The binder covers a largely helical surface on a helix-turn-helix conjugative transposon-like domain-containing protein from Paenibacillus. Aromatic and aliphatic side chains fill the middle of this surface, with charged and polar groups around them. The 72-residue minibinder lays its first helix across the site, while its second helix meets a target loop at one edge.

Target sequence: MNYRKSNIKGLYFMMTELLVRAQLHNDKEATAQILAAFTPKIKASLYQVPADHREDLKQELYIKMIEVIRSFDISDLNLNFESGCTS

Starting binder: PSELSRRIREEEIEEYVAELLVAVLFEAVEENGMSLEAARRYARRVLRRYVDEESEERVLDEVMREVEEALQ

All structures and binding effects described here are predicted by computation, and none is measured. Each trial mutates the parent, meaning the best design so far. Residues belong to the binder unless marked as the target's.

## Trial 1: Y42D

Y42, on helix 2, hydrogen bonds to the backbone of target D73 and lies against target D73, D76 and L77. With aspartate, computed binding goes down, and the parent stays. D42 reaches only target L77, and R45 loses its salt bridge to target D73. The shorter reach and a negative charge near two target aspartates probably both hurt.

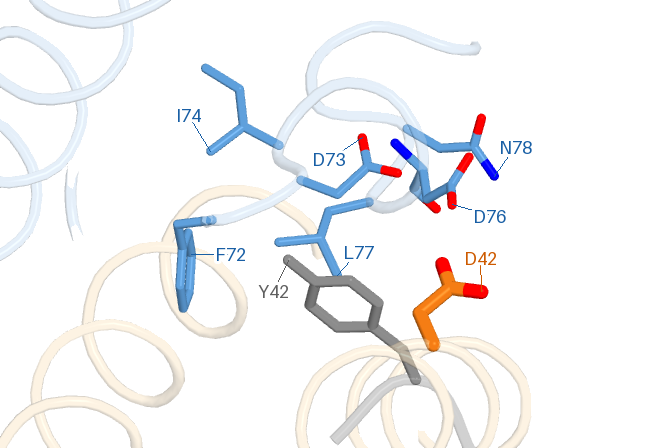
Y42D, with the old side chain in gray, the new one in orange, and target residues including D73, D76 and L77 in blue. These views use one predicted model apiece and draw its polar contacts as dashes; only those that persist from model to model count as bonds in the text.

## Trial 2: R45K/R49E

On helix 2, R45 forms salt bridges with target D73 and D76, and R49 hydrogen bonds to the backbone of target S71. Predicted binding is essentially unchanged, and neither mutation is kept. K45 preserves both bridges, while E49 finds no lasting partner, suggesting that the R49 bond is dispensable.

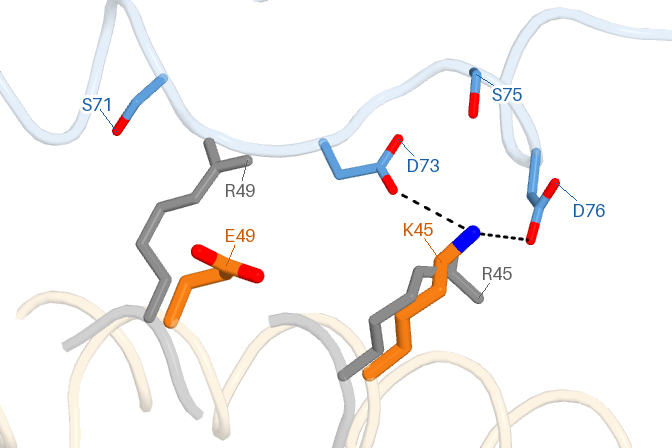
R45K/R49E beside target S71, D73 and D76.

## Trial 3: L20G/E27Q

On helix 1, L20 sits among target M15, F38, M65 and F72, while E27 touches target F13 and hydrogen bonds to target T16. The variant is expected to be a weaker binder and is dropped. G20 only grazes the target, whereas Q27 contacts target F13, T16 and F81. Lost hydrophobic packing at position 20 is the likelier cause, though it is not isolated.

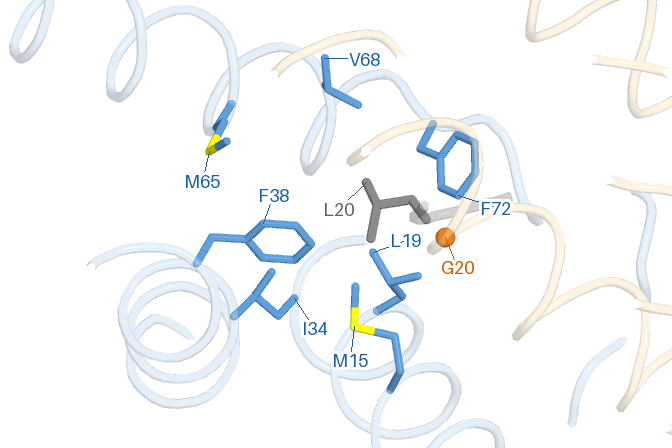
L20G among target M15, F38, M65 and F72.

## Trial 4: I13V

I13, on helix 1, rests against target K64. Predicted affinity is about the same, so the parent stays. Valine keeps that contact, and isoleucine's extra carbon appears to add little.

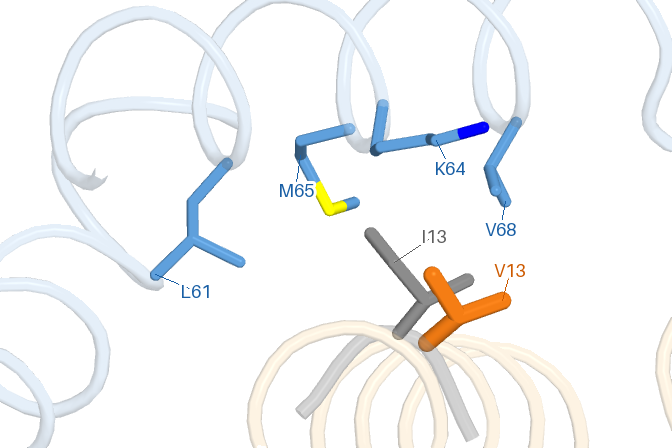
I13V near target L61, K64, M65 and V68.

## Trial 5: L20F/Y42A

L20 occupies the hydrophobic center, and Y42 bonds to the backbone of target D73. Predicted binding is reduced, and both mutations are discarded. F20 gains target L19, V68 and I69 but gives up target F38 and M65, while A42 touches only target D76. Losing the tyrosine could explain this, as in trial 1, but the bulkier F20 may contribute.

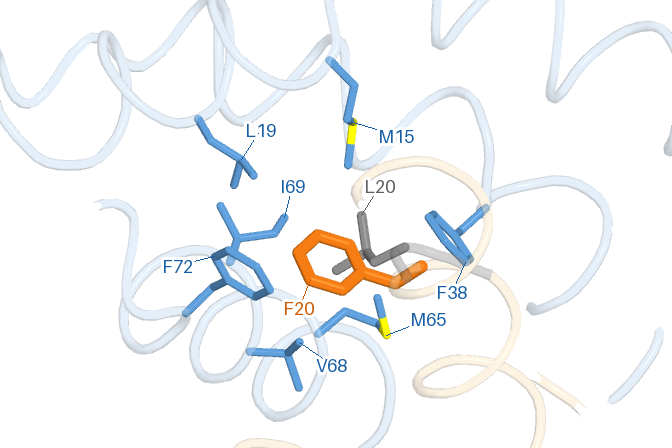
L20F with target M15, L19, V68, I69 and F72.

## Trial 6: R45M/A70L

R45 pairs with target D73 and D76, and A70, on helix 3, just brushes target K5 and Y12. Computed binding goes down, leaving the parent in place. L70 adds contacts with target K9 and Y12, but M45 holds on to nothing. The missing salt bridges plausibly outweigh the added packing.

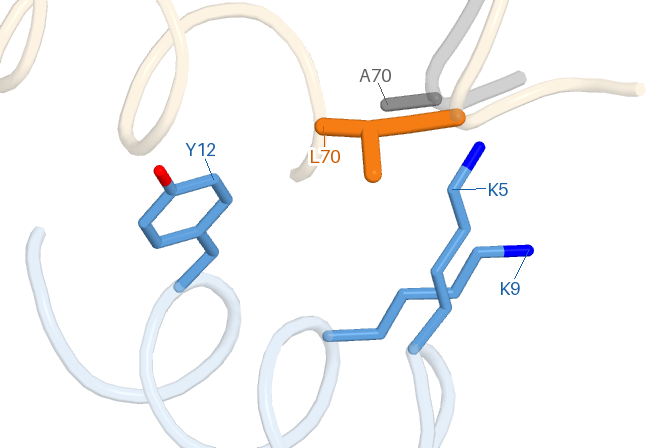
A70L near target K5, K9 and Y12.

## Trial 7: A23G/R45N

A23, on helix 1, lies against target Y12 and M15, while R45 bridges the two target aspartates. Predicted affinity is lower, and the pair is set aside. G23 makes scant contact and N45 none that persists. Loss of the positive charge is again a suspect, although glycine also removes packing and tends to destabilize helices.

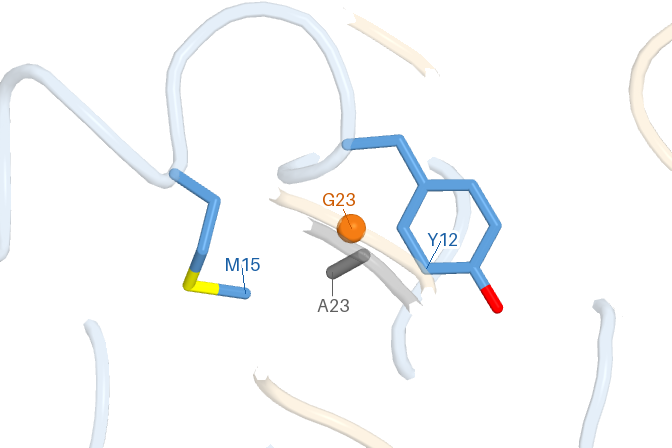
A23G beside target Y12 and M15.

## Trial 8: F26Y

F26, late in helix 1, contacts target K9 and Y12. Computed binding holds roughly level, and phenylalanine stays. Y26 retains only target K9, while Y50 gains a bond to the backbone of target S71. These changes may be minor or may cancel.

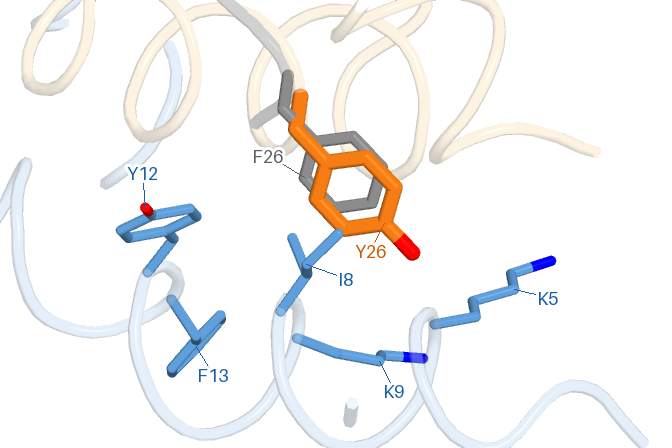
F26Y with target K9, Y12 and F13.

## Trial 9: R9Q

R9, early in helix 1, lies against target E60 and L61 and forms a salt bridge with the glutamate. Predicted binding is improved, and this variant becomes the parent. Q9 gives up the bridge but contacts target L57, E60, L61 and K64. A neutral side chain may sit more comfortably near the positive target K64, and an exposed salt bridge is often worth little.

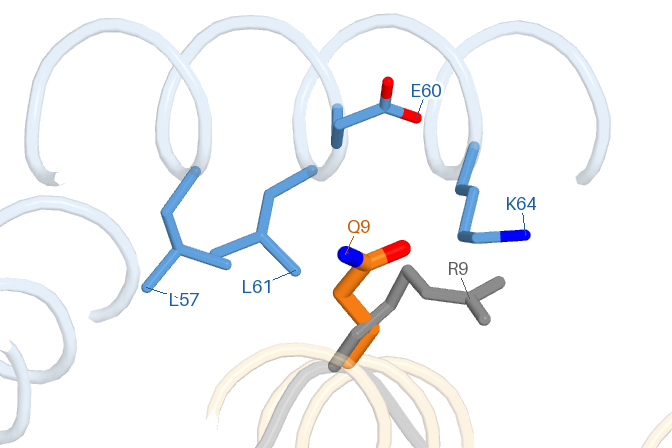
R9Q among target L57, E60, L61 and K64.

## Trial 10: Y16F/E27V

Y16, midway along helix 1, touches target F38, K41, I42 and M65, and E27 meets target F13 and T16. Computed binding goes up, so both mutations join R9Q in the parent. F16 now lies among target I34, F38, M65, V68 and I69, and V27 contacts target F13, T16 and L79. New hydrogen bonds link E12 to target S45 and the A23 backbone to target T16, while L20 loses target M15 and F38.

Without its hydroxyl, the ring can probably settle into a fully nonpolar pocket, and valine may suit its hydrophobic neighbors better than a charged glutamate. Neither mutation can be credited alone.

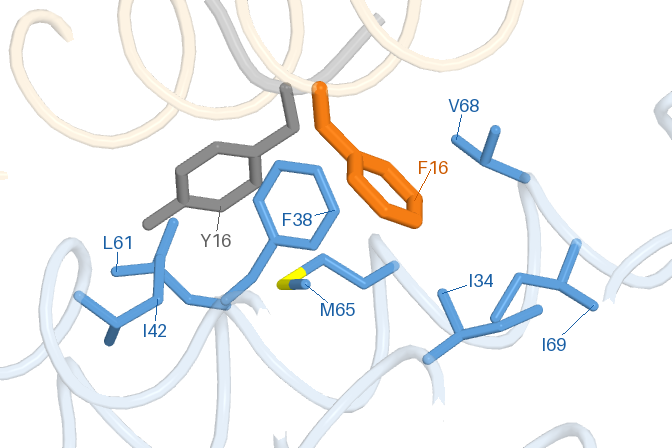
Y16F among target I34, F38, M65, V68 and I69.

## Trial 11: E12F

E12, on helix 1, touches target I42, S45 and L61 and hydrogen bonds to the serine. Predicted affinity hardly moves, and the mutation is not kept. F12 lies against target K41, I42, L61 and M65, perhaps trading the bond for packing of similar value.

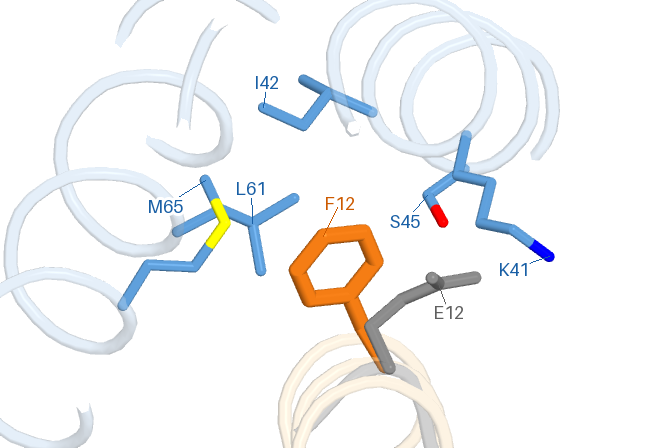
E12F with target K41, I42, S45, L61 and M65.

## Trial 12: I8V/R49K

I8, on helix 1, contacts target Q48 and L57, and R49 bonds to the backbone of target S71. The variant is expected to bind about as well as the parent, which stays. Both conservative replacements preserve these contacts, which likely explains the tolerance.

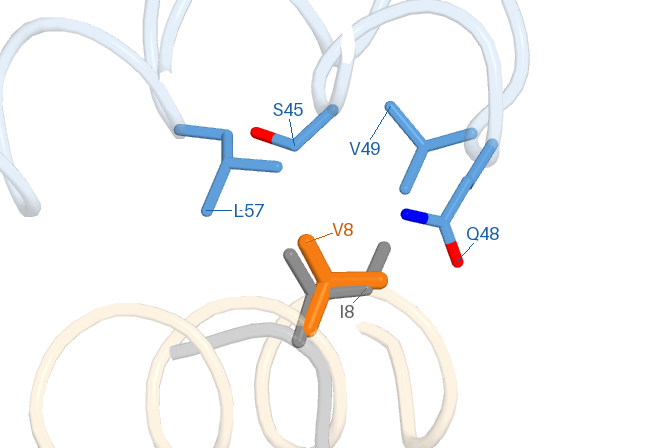
I8V near target Q48, V49 and L57.

## Trial 13: E12F/A23S

E12 bonds to target S45, while A23 touches target Y12 and bonds through its backbone to target T16. Predicted binding is effectively unchanged, and neither mutation carries forward. F12 repeats its trial 11 contacts, and S23 keeps alanine's partners while adding target M15. Serine seems small enough to fit.

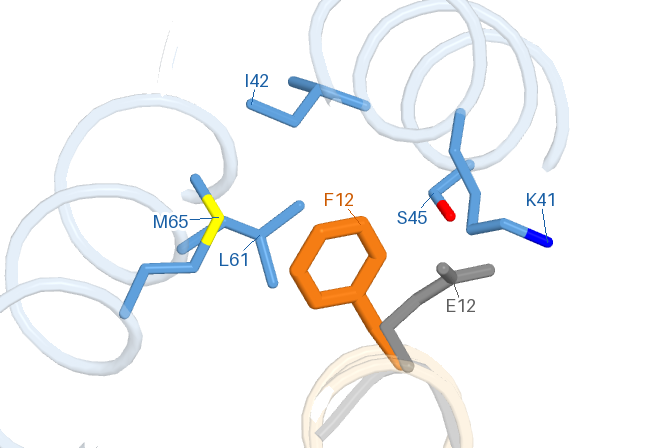
E12F beside target I42, S45 and L61.

## Trial 14: E12F/V24T

E12 bonds to target S45, and V24, on helix 1, rests on target T16 and L77. Computed binding stays close to that of the parent, which is retained. F12 packs as before, while T24 contacts target T16 and L79 and bonds to the former through its backbone. Threonine's valine-like shape probably eases the swap.

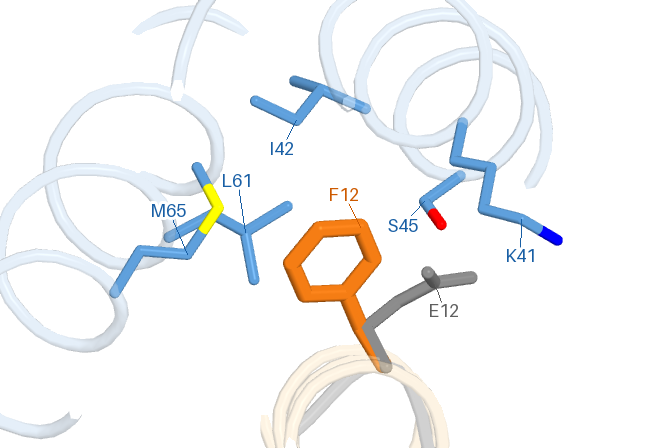
E12F near target K41, I42, L61 and M65.

## Trial 15: E15Y/R49I

E15, on helix 1, forms a salt bridge with target K41, and R49 bonds to target S71. There is little change in predicted affinity, so the parent stands. Y15 lies against target F38 and K41, and I49 has no stable contact. Ring packing may compensate for the lost bridge.

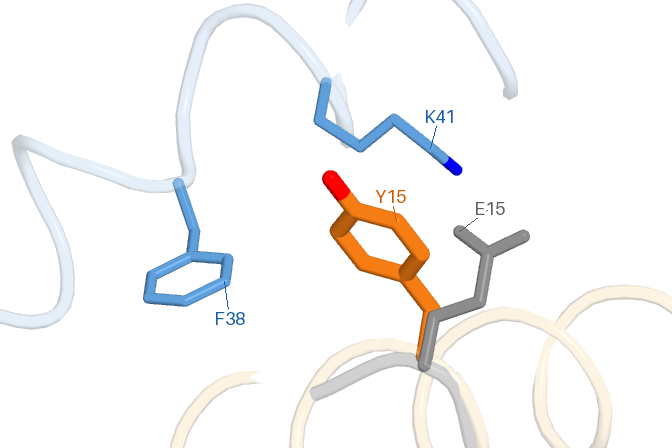
E15Y beside target F38 and K41.

## Trial 16: R45K/R49N

In this parent R45 pairs only with target D76, and R49 bonds to target S71. Predicted binding is about the same, and the mutations are not adopted. K45 keeps the bridge while N49 disengages. As in trial 2, either positive side chain appears to serve at position 45.

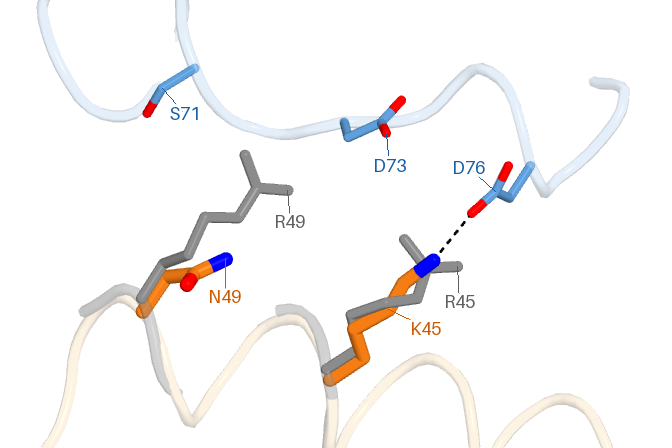
R45K/R49N near target S71, D73 and D76.

## Trial 17: Q9A

Q9 contacts target L57, L61 and K64 and, in this parent, hydrogen bonds to target E60. Computed binding is nearly unchanged, and glutamine stays. A9 scarcely reaches the target, so glutamine's contacts do not explain the gain in trial 9. That gain may come mainly from removing arginine.

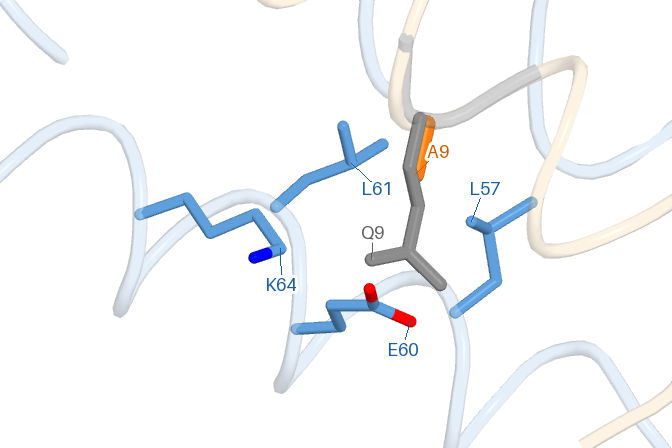
Q9A with target L57, E60, L61 and K64.

## The final design

The best design is the trial 10 variant, carrying R9Q/Y16F/E27V. Its predicted binding is greatly improved over the start, and its interface is modelled with confidence.

Final binder: PSELSRRIQEEEIEEFVAELLVAVLFVAVEENGMSLEAARRYARRVLRRYVDEESEERVLDEVMREVEEALQ

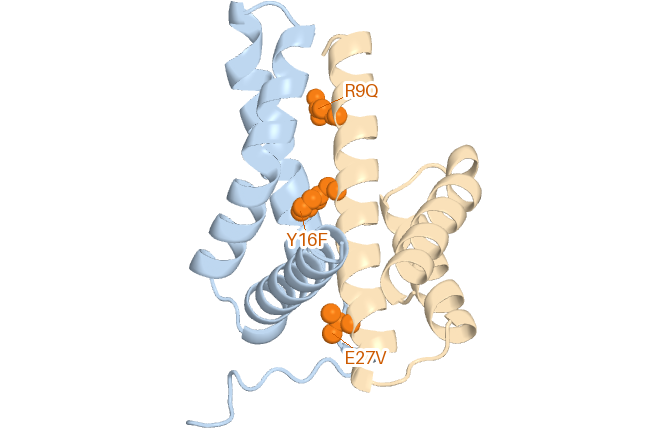
The final complex, with the target in pale blue, the binder in pale orange and the R9Q/Y16F/E27V side chains as orange spheres.

## What this target wants

The predictions favor a nonpolar face on helix 1, with phenylalanine at position 16 in the pocket around target F38 and M65, leucine at 20 against target F72, and valine at 27 near target F13. The support for F16 and V27 is joint. Position 23 accepts a small alanine or serine, and position 9 does better with neutral glutamine or alanine than with arginine. On helix 2, the predictions favor tyrosine at 42 and arginine or lysine at 45, facing target D73 and D76.

Positions 8, 12, 13, 15, 24, 26 and 49 tolerate the replacements tried, without predicted gain. The clearest thing to avoid is aspartate at 42. Glycine at 20 or 23, phenylalanine at 20, alanine at 42 and uncharged residues at 45 also accompany lower predicted affinity, though each is seen only alongside a second mutation.